The target was a bacterial deaminase with this sequence: MKTSVFVGCSLDGFIARPDGTLDWLMGTPEPGSPPPEHGYDAFMAGIDTVLMGRKTFETVLAMGIWPYAGKRVAVLSTTLAALPDSVAGKAELQRGPVAALAAQLAAGGCQGLYVDGGATIQAFLRAGLVDEITISRLPVLIGSGIALFGALPHDVKLEHQRTKVYEGGMVQSAYRVVRPT

The starting design was a 72-residue minibinder: SKDKVKDLEETLGLFGLGQQGIMFAVLSQVRKETKEKDPNISKEELRKIIYEKQDEFMEKMKEIVEKVKKEN

Structure prediction before any mutation:
Amino acid sequence: MKTSVFVGCSLDGFIARPDGTLDWLMGTPEPGSPPPEHGYDAFMAGIDTVLMGRKTFETVLAMGIWPYAGKRVAVLSTTLAALPDSVAGKAELQRGPVAALAAQLAAGGCQGLYVDGGATIQAFLRAGLVDEITISRLPVLIGSGIALFGALPHDVKLEHQRTKVYEGGMVQSAYRVVRPT
Amino acid sequence: SKDKVKDLEETLGLFGLGQQGIMFAVLSQVRKETKEKDPNISKEELRKIIYEKQDEFMEKMKEIVEKVKKEN
Repeated sequence: MKTSVFVGCSLDGFIARPDGTLDWLMGTPEPGSPPPEHGYDAFMAGIDTVLMGRKTFETVLAMGIWPYAGKRVAVLSTTLAALPDSVAGKAELQRGPVAALAAQLAAGGCQGLYVDGGATIQAFLRAGLVDEITISRLPVLIGSGIALFGALPHDVKLEHQRTKVYEGGMVQSAYRVVRPT
Repeated sequence: SKDKVKDLEETLGLFGLGQQGIMFAVLSQVRKETKEKDPNISKEELRKIIYEKQDEFMEKMKEIVEKVKKEN
């Protein structure tokens, strides 16, 4: 099983403004704008399962469109008792330590796991469960915001895999996470 | 302690990577549906439709964020 992160950030390392807004990430028709979806389709081609936190999932429900056709969705929550009947057959509630969850998904046939949501990503990183990180650096400094990565118990070594420069100066790089030997 | 964990999950999920991931997924779905309806659509016309949907997404996300802030 390959566990992957896909994220855009400002050049100075933020994934959102302090109030959570993403205006700095948004493309416009004007020259120099980043592409709207940042190569998401190519990334998702290797993904069979999306893992997200409760609040991310509730936001998906509020959008009124289900954008994960053909993917399994796992919702990690310590507070939900059940998912709404409206997502029966589309999403599954998951609990417990992230290492046990990752093992259960792999045993259930998951080959490509996309981990979404800041807390879930940090939990997977701390547990050494992330295999690949794809980061899109936008050509903007926003000066403050929500950091992509929180505190780590030790450094996490990365090996560069590939880089693509998009129109407008967005630089997307994929890194393999190196396990200690 | 339980309330702190819940607050962190809600804050990070609402204001962090979750919003980006949802946006990318929605725009991907819109692109696929648009090309299915019009396989000969020009790159310029497709780009225009995608930016319009991005703006709609951001307006809806603003409403959701404001509701969450009022409840917290």

All structures and effects on binding described here were computed predictions, not laboratory measurements.

## Mutant 1: I64L

I64L, in the binder's second helix, left computed binding about the same. Isoleucine had rested against target A62 and leucine met T59 instead, apparently an even trade. The starting design remained the current lead.

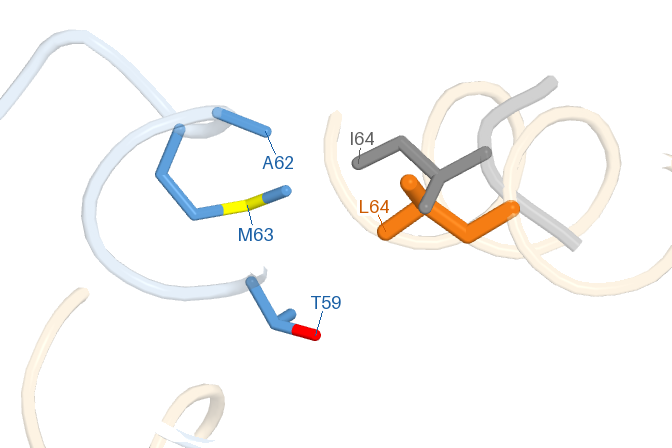
I64L beside target T59, A62 and M63, with the old side chain gray, the new one orange and target residues blue. Each close-up shows one of several predicted models, with close polar atoms joined by dashes; some don't hold up in repeat predictions, and the text doesn't count them.

## Mutant 2: G13R/G16L/V65I

G13R/G16L/V65I was predicted to bind better and became the current lead. Neither first-helix glycine had made steady contact. Now R13 hydrogen-bonded to target Q122 and the L148 backbone while lying along loop residues I146, A147, F149 and G150. Binder L16 and I65 both reached target G20. Arginine's long chain and polar tip plausibly suited that loop, although no mutation's share was isolated here.

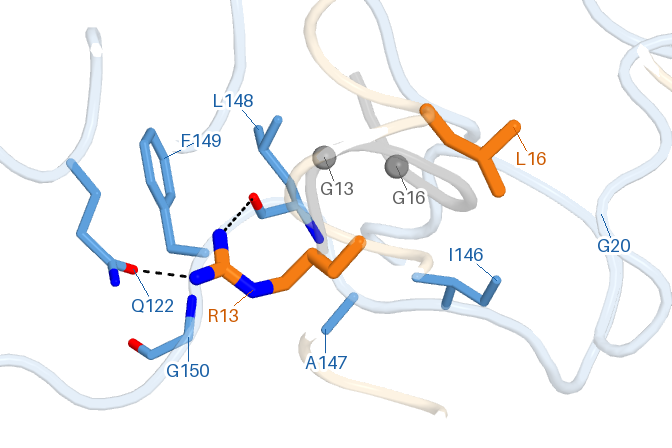
G13R and G16L near target G20, Q122 and I146 to G150, with the old binder laid onto the new pose.

## Mutant 3: F24W/Y51R/M58Q

Computed binding hardly moved with F24W/Y51R/M58Q, which was set aside. The larger ring at binder position 24 kept target F6 and Y40, exchanging L25 and H38 for V7 and G8. In the second helix, R51 preserved the contact with target P29, while Q58 only grazed target L22, where methionine had packed.

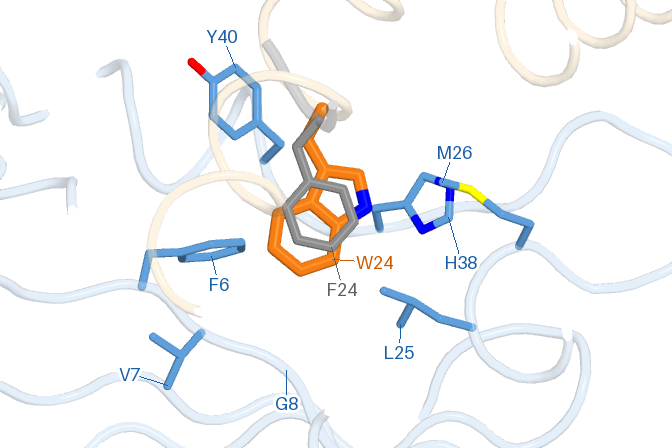
F24W among target F6, V7, G8, L25, H38 and Y40.

## Mutant 4: R13K/I22V/A25D

With R13K/I22V/A25D, computed binding went down, and the current lead stood. Lysine lost arginine's hydrogen bonds and retained only target I146, while valine kept target T59 and V60 but lost T56. Binder D25 hydrogen-bonded to target Y40 and Y68, yet sat near the like charge of D116. Repulsion there or the loosened loop contact could have been responsible.

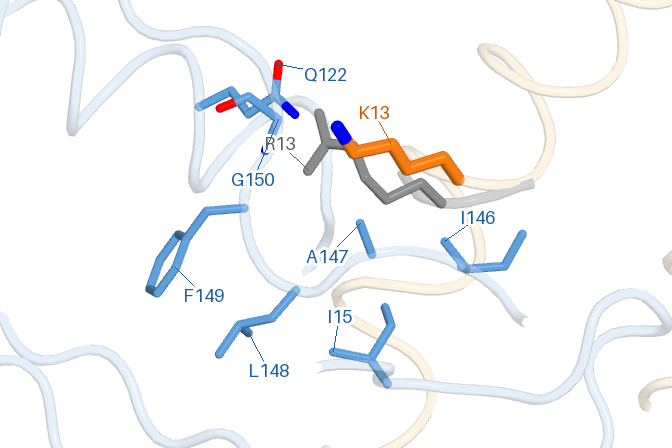
R13K beside target Q122 and I146 to G150.

## Mutant 5: G18A/F24R/Q29E

G18A/F24R/Q29E was predicted to bind worse and was dropped. Alanine pressed against target T56 and G117, which glycine had only skimmed, and glutamate kept target I65 and P67. Binder R24 still met target F6 and Y40 but lost L25 and H38. A charge among aromatic rings, or crowding at position 18, may have been costly.

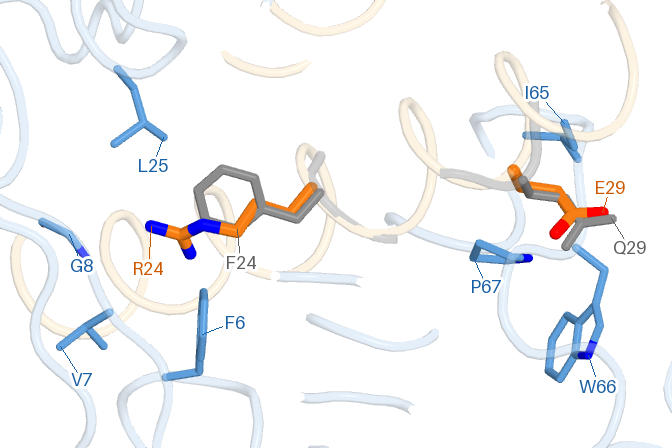
F24R and Q29E with target F6, L25, I65 and P67.

## Mutant 6: R13H

R13H alone lowered computed binding and was not kept. Histidine touched target I146 and A147 but lost F149, G150 and the hydrogen bonds to Q122 and the L148 backbone. Its compact ring probably could not span the site as arginine had.

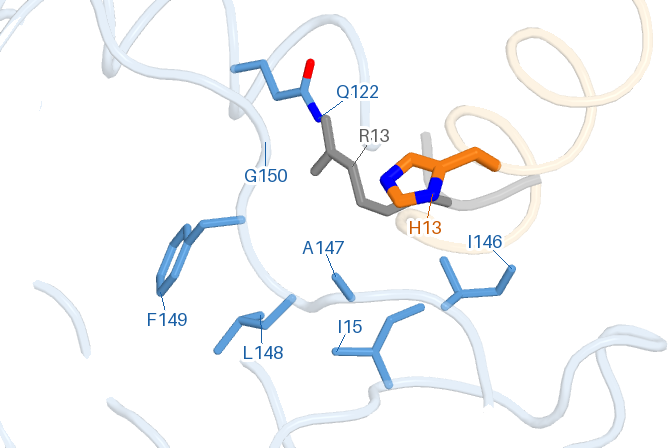
R13H next to target Q122 and I146 to G150.

## Mutant 7: E9D/Q19T

E9D/Q19T made little difference to predicted binding, so the current lead stayed. Either acid at binder position 9 merely brushed target I146. Threonine gave up glutamine's hydrogen bond and packing with target T59, suggesting that these contributed little overall.

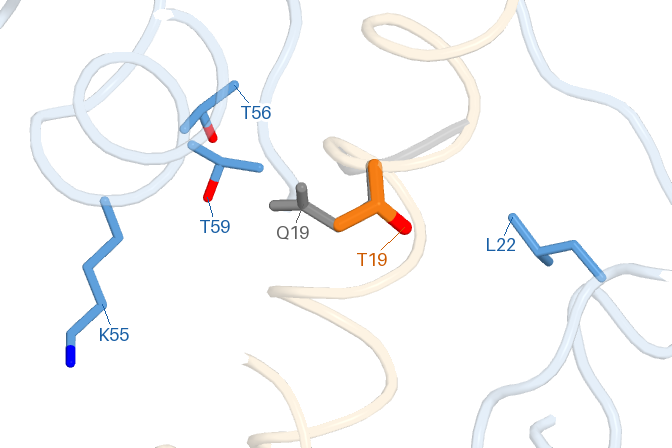
Q19T near target L22, K55, T56 and T59.

## Mutant 8: L12K/L17F/Q29M

Computed binding fell with L12K/L17F/Q29M, which was discarded. Lysine traded nonpolar contact with target I146 for a hydrogen bond to the P18 backbone. Phenylalanine kept target V7, I15, G118 and I121 and added L148, while methionine retained target I65 and P67. Binder R13 lost its hydrogen bond to target Q122. The bulkier F17 may have disturbed its neighbours, but the mutations were not tested separately.

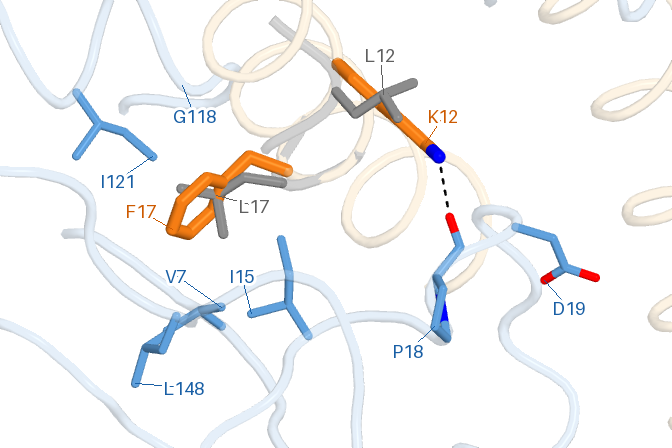
L17F and L12K with target V7, I15, P18, I121 and L148.

## Mutant 9: Q54W/K60N

Q54W/K60N, in the second helix, was predicted to bind about as well as the current lead and did not replace it. Tryptophan kept target M26 and added L22, whereas the shorter asparagine left target A62 and scarcely reached M63. Gain and loss may have cancelled.

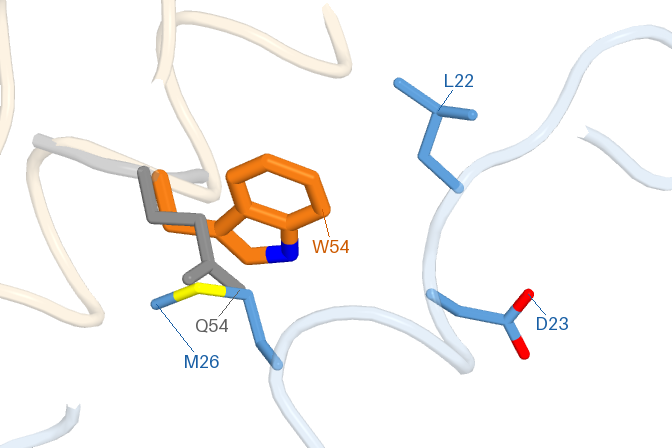
Q54W beside target L22, D23 and M26.

## Mutant 10: L14I/Y51L

L14I/Y51L sent computed binding down and was set aside. Binder position 14 kept its backbone hydrogen bond with target G118, but its packing shifted from target Q122 to A119. Position 51 moved from target P29 to G27 and T28. Binder R13 exchanged its hydrogen bonds for one to the target A147 backbone, so isoleucine's branching near the main chain perhaps unsettled the adjacent arginine.

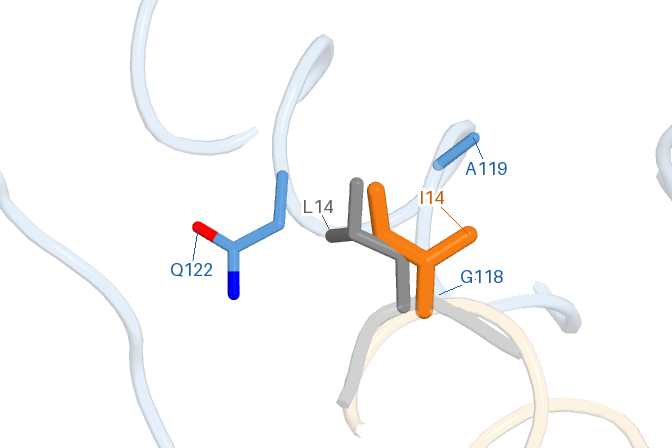
L14I with target G118, A119 and Q122.

## Mutant 11: I22V/I64L

Computed binding went up with I22V/I64L, making it the current lead. The smaller valine met the same target residues as isoleucine, T56, V60 and T59, and binder position 64 still only grazed the last of these. Binder F15 gained contact with target K55, while binder Q20 lost a hydrogen bond to the target I15 backbone. Because I64L had been neutral in the starting design, valine seemed the likelier contributor, but the contacts did not explain the gain.

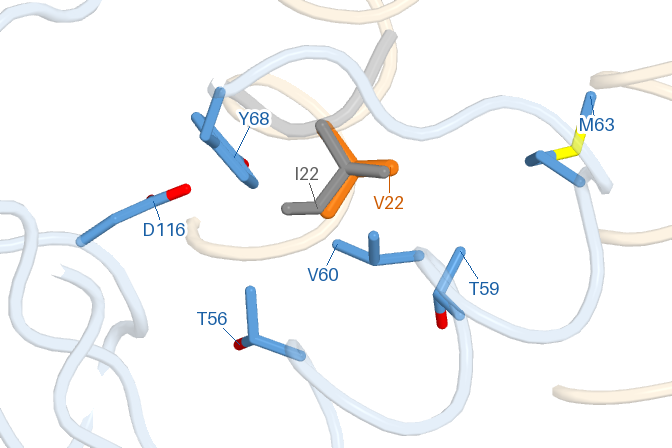
I22V among target T56, T59, V60 and M63.

## Mutant 12: R13L/Q29L

R13L/Q29L was predicted to bind worse and was not carried forward. Binder L13 touched target I15 and I146 but offered no polar tip for Q122 or the L148 backbone. Binder L29 kept target P67 and lost I65. The result fitted the view that position 13 needed both reach and hydrogen bonding.

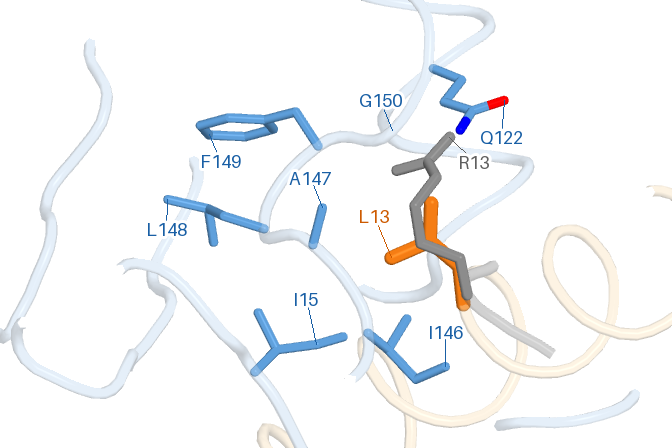
R13L near target I15, Q122 and I146 to G150.

## Mutant 13: A25Y/K53M

With A25Y/K53M, computed binding dropped sharply, and the current lead stood. Alanine had nestled against target Y40, P67 and Y68; tyrosine lost Y68. Methionine removed lysine's hydrogen bond to the target M63 backbone, and binder R13 slipped from target I146 and A147. Since mutant 7 had lost that M63 bond without evident cost, an oversized ring at position 25 was the likelier cause.

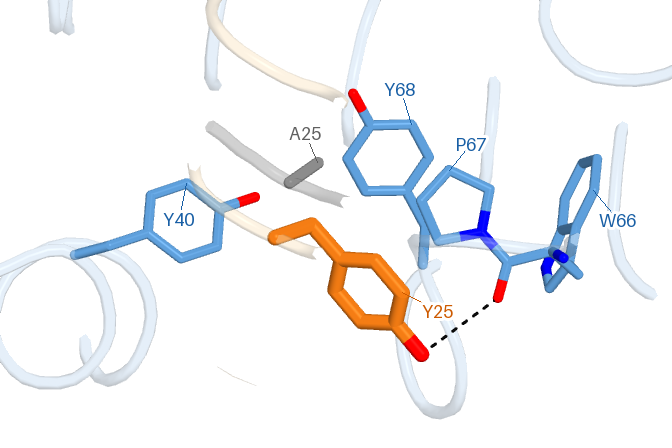
A25Y with target Y40, W66, P67 and Y68.

## Mutant 14: Q29E

Predicted binding was essentially unchanged by Q29E, which was not adopted. Glutamate lay against target I65 and P67 just as the similarly shaped glutamine had. This tolerance suggested that mutant 5 had suffered from its other mutations.

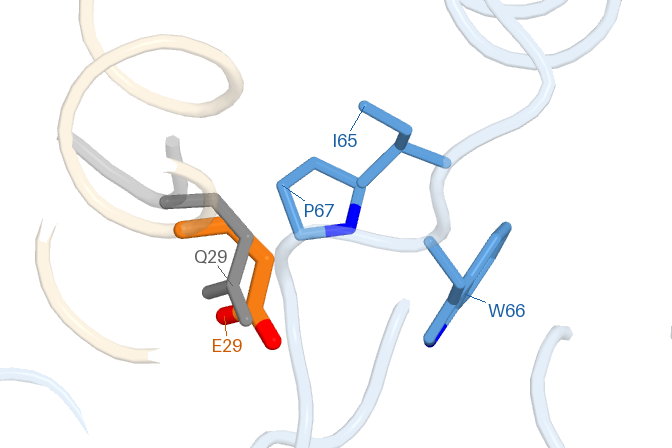
Q29E beside target I65, W66 and P67.

## Mutant 15: E33D/E44N

E33D/E44N held computed binding roughly level, leaving the current lead in place. Aspartate gave up a glancing contact with target I65, and asparagine gained a hydrogen bond to the target G32 backbone. Such a peripheral bond probably offered little advantage over one to water.

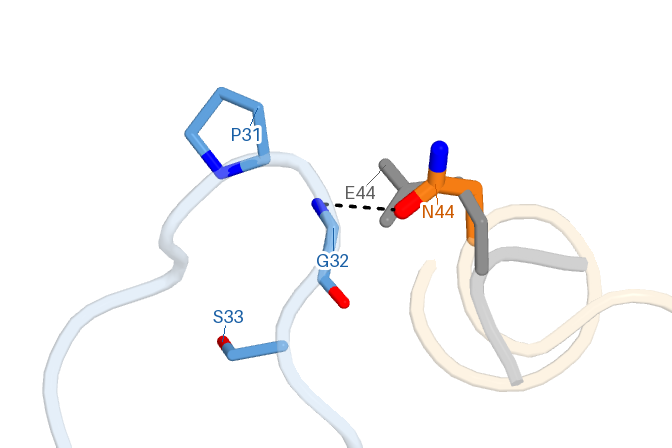
E44N near target P31, G32 and S33.

## Mutant 16: Q19A

Q19A was predicted to bind better and became the current lead. Alanine lost glutamine's hydrogen bond to target T59 and barely reached that residue, while binder V26 gained contact with target P67. The contacts gave no clear explanation. Alanine's strong preference for helices may have helped, which would also fit the absence of a gain with threonine, a poorer helix former.

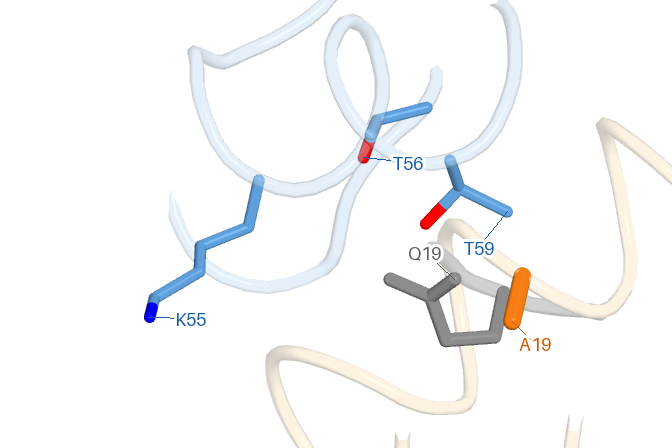
Q19A with target K55, T56 and T59.

## What the predictions favored

The best design was mutant 16, which carried G13R/G16L/Q19A/I22V/I64L/V65I and was predicted to bind far better than the start, with a confidently modelled interface.

Its sequence was: SKDKVKDLEETLRLFLLGAQGVMFAVLSQVRKETKEKDPNISKEELRKIIYEKQDEFMEKMKELIEKVKKEN

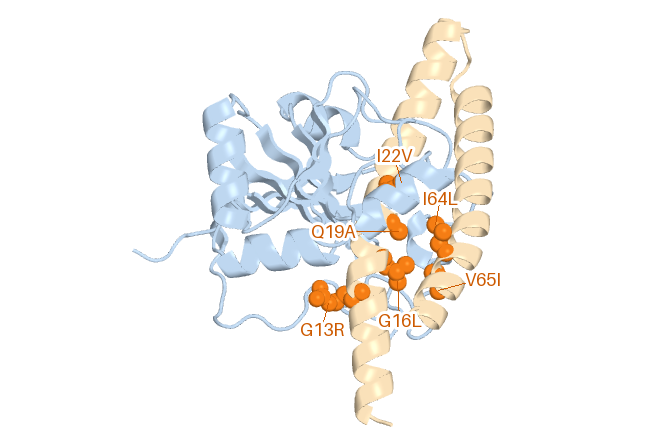
The final complex, with the target pale blue, the binder pale orange and side chains differing from the start as orange spheres.

The binder's first helix carried most of the interface. The predictions favored arginine at position 13, spanning target Q122 and the I146 to G150 loop; every mutant that replaced it fared worse. They also favored keeping leucines at binder positions 12, 14, 16 and 17, alanine at 19, valine at 22 against target T59 and V60, an aromatic ring at 24 against target F6 and Y40, and alanine at 25. Binder Q20 hydrogen-bonded to the target G8 backbone, and binder S28, R31 and K32 engaged target D41, though none of these was varied. Binder position 29 and much of the second helix appeared more tolerant.

The predictions argued against bulk or negative charge at binder position 25, positive charge at 24, and reshaping the leucines around R13, although each warning came from combined mutations. Additional contacts alone were no guarantee of better computed binding.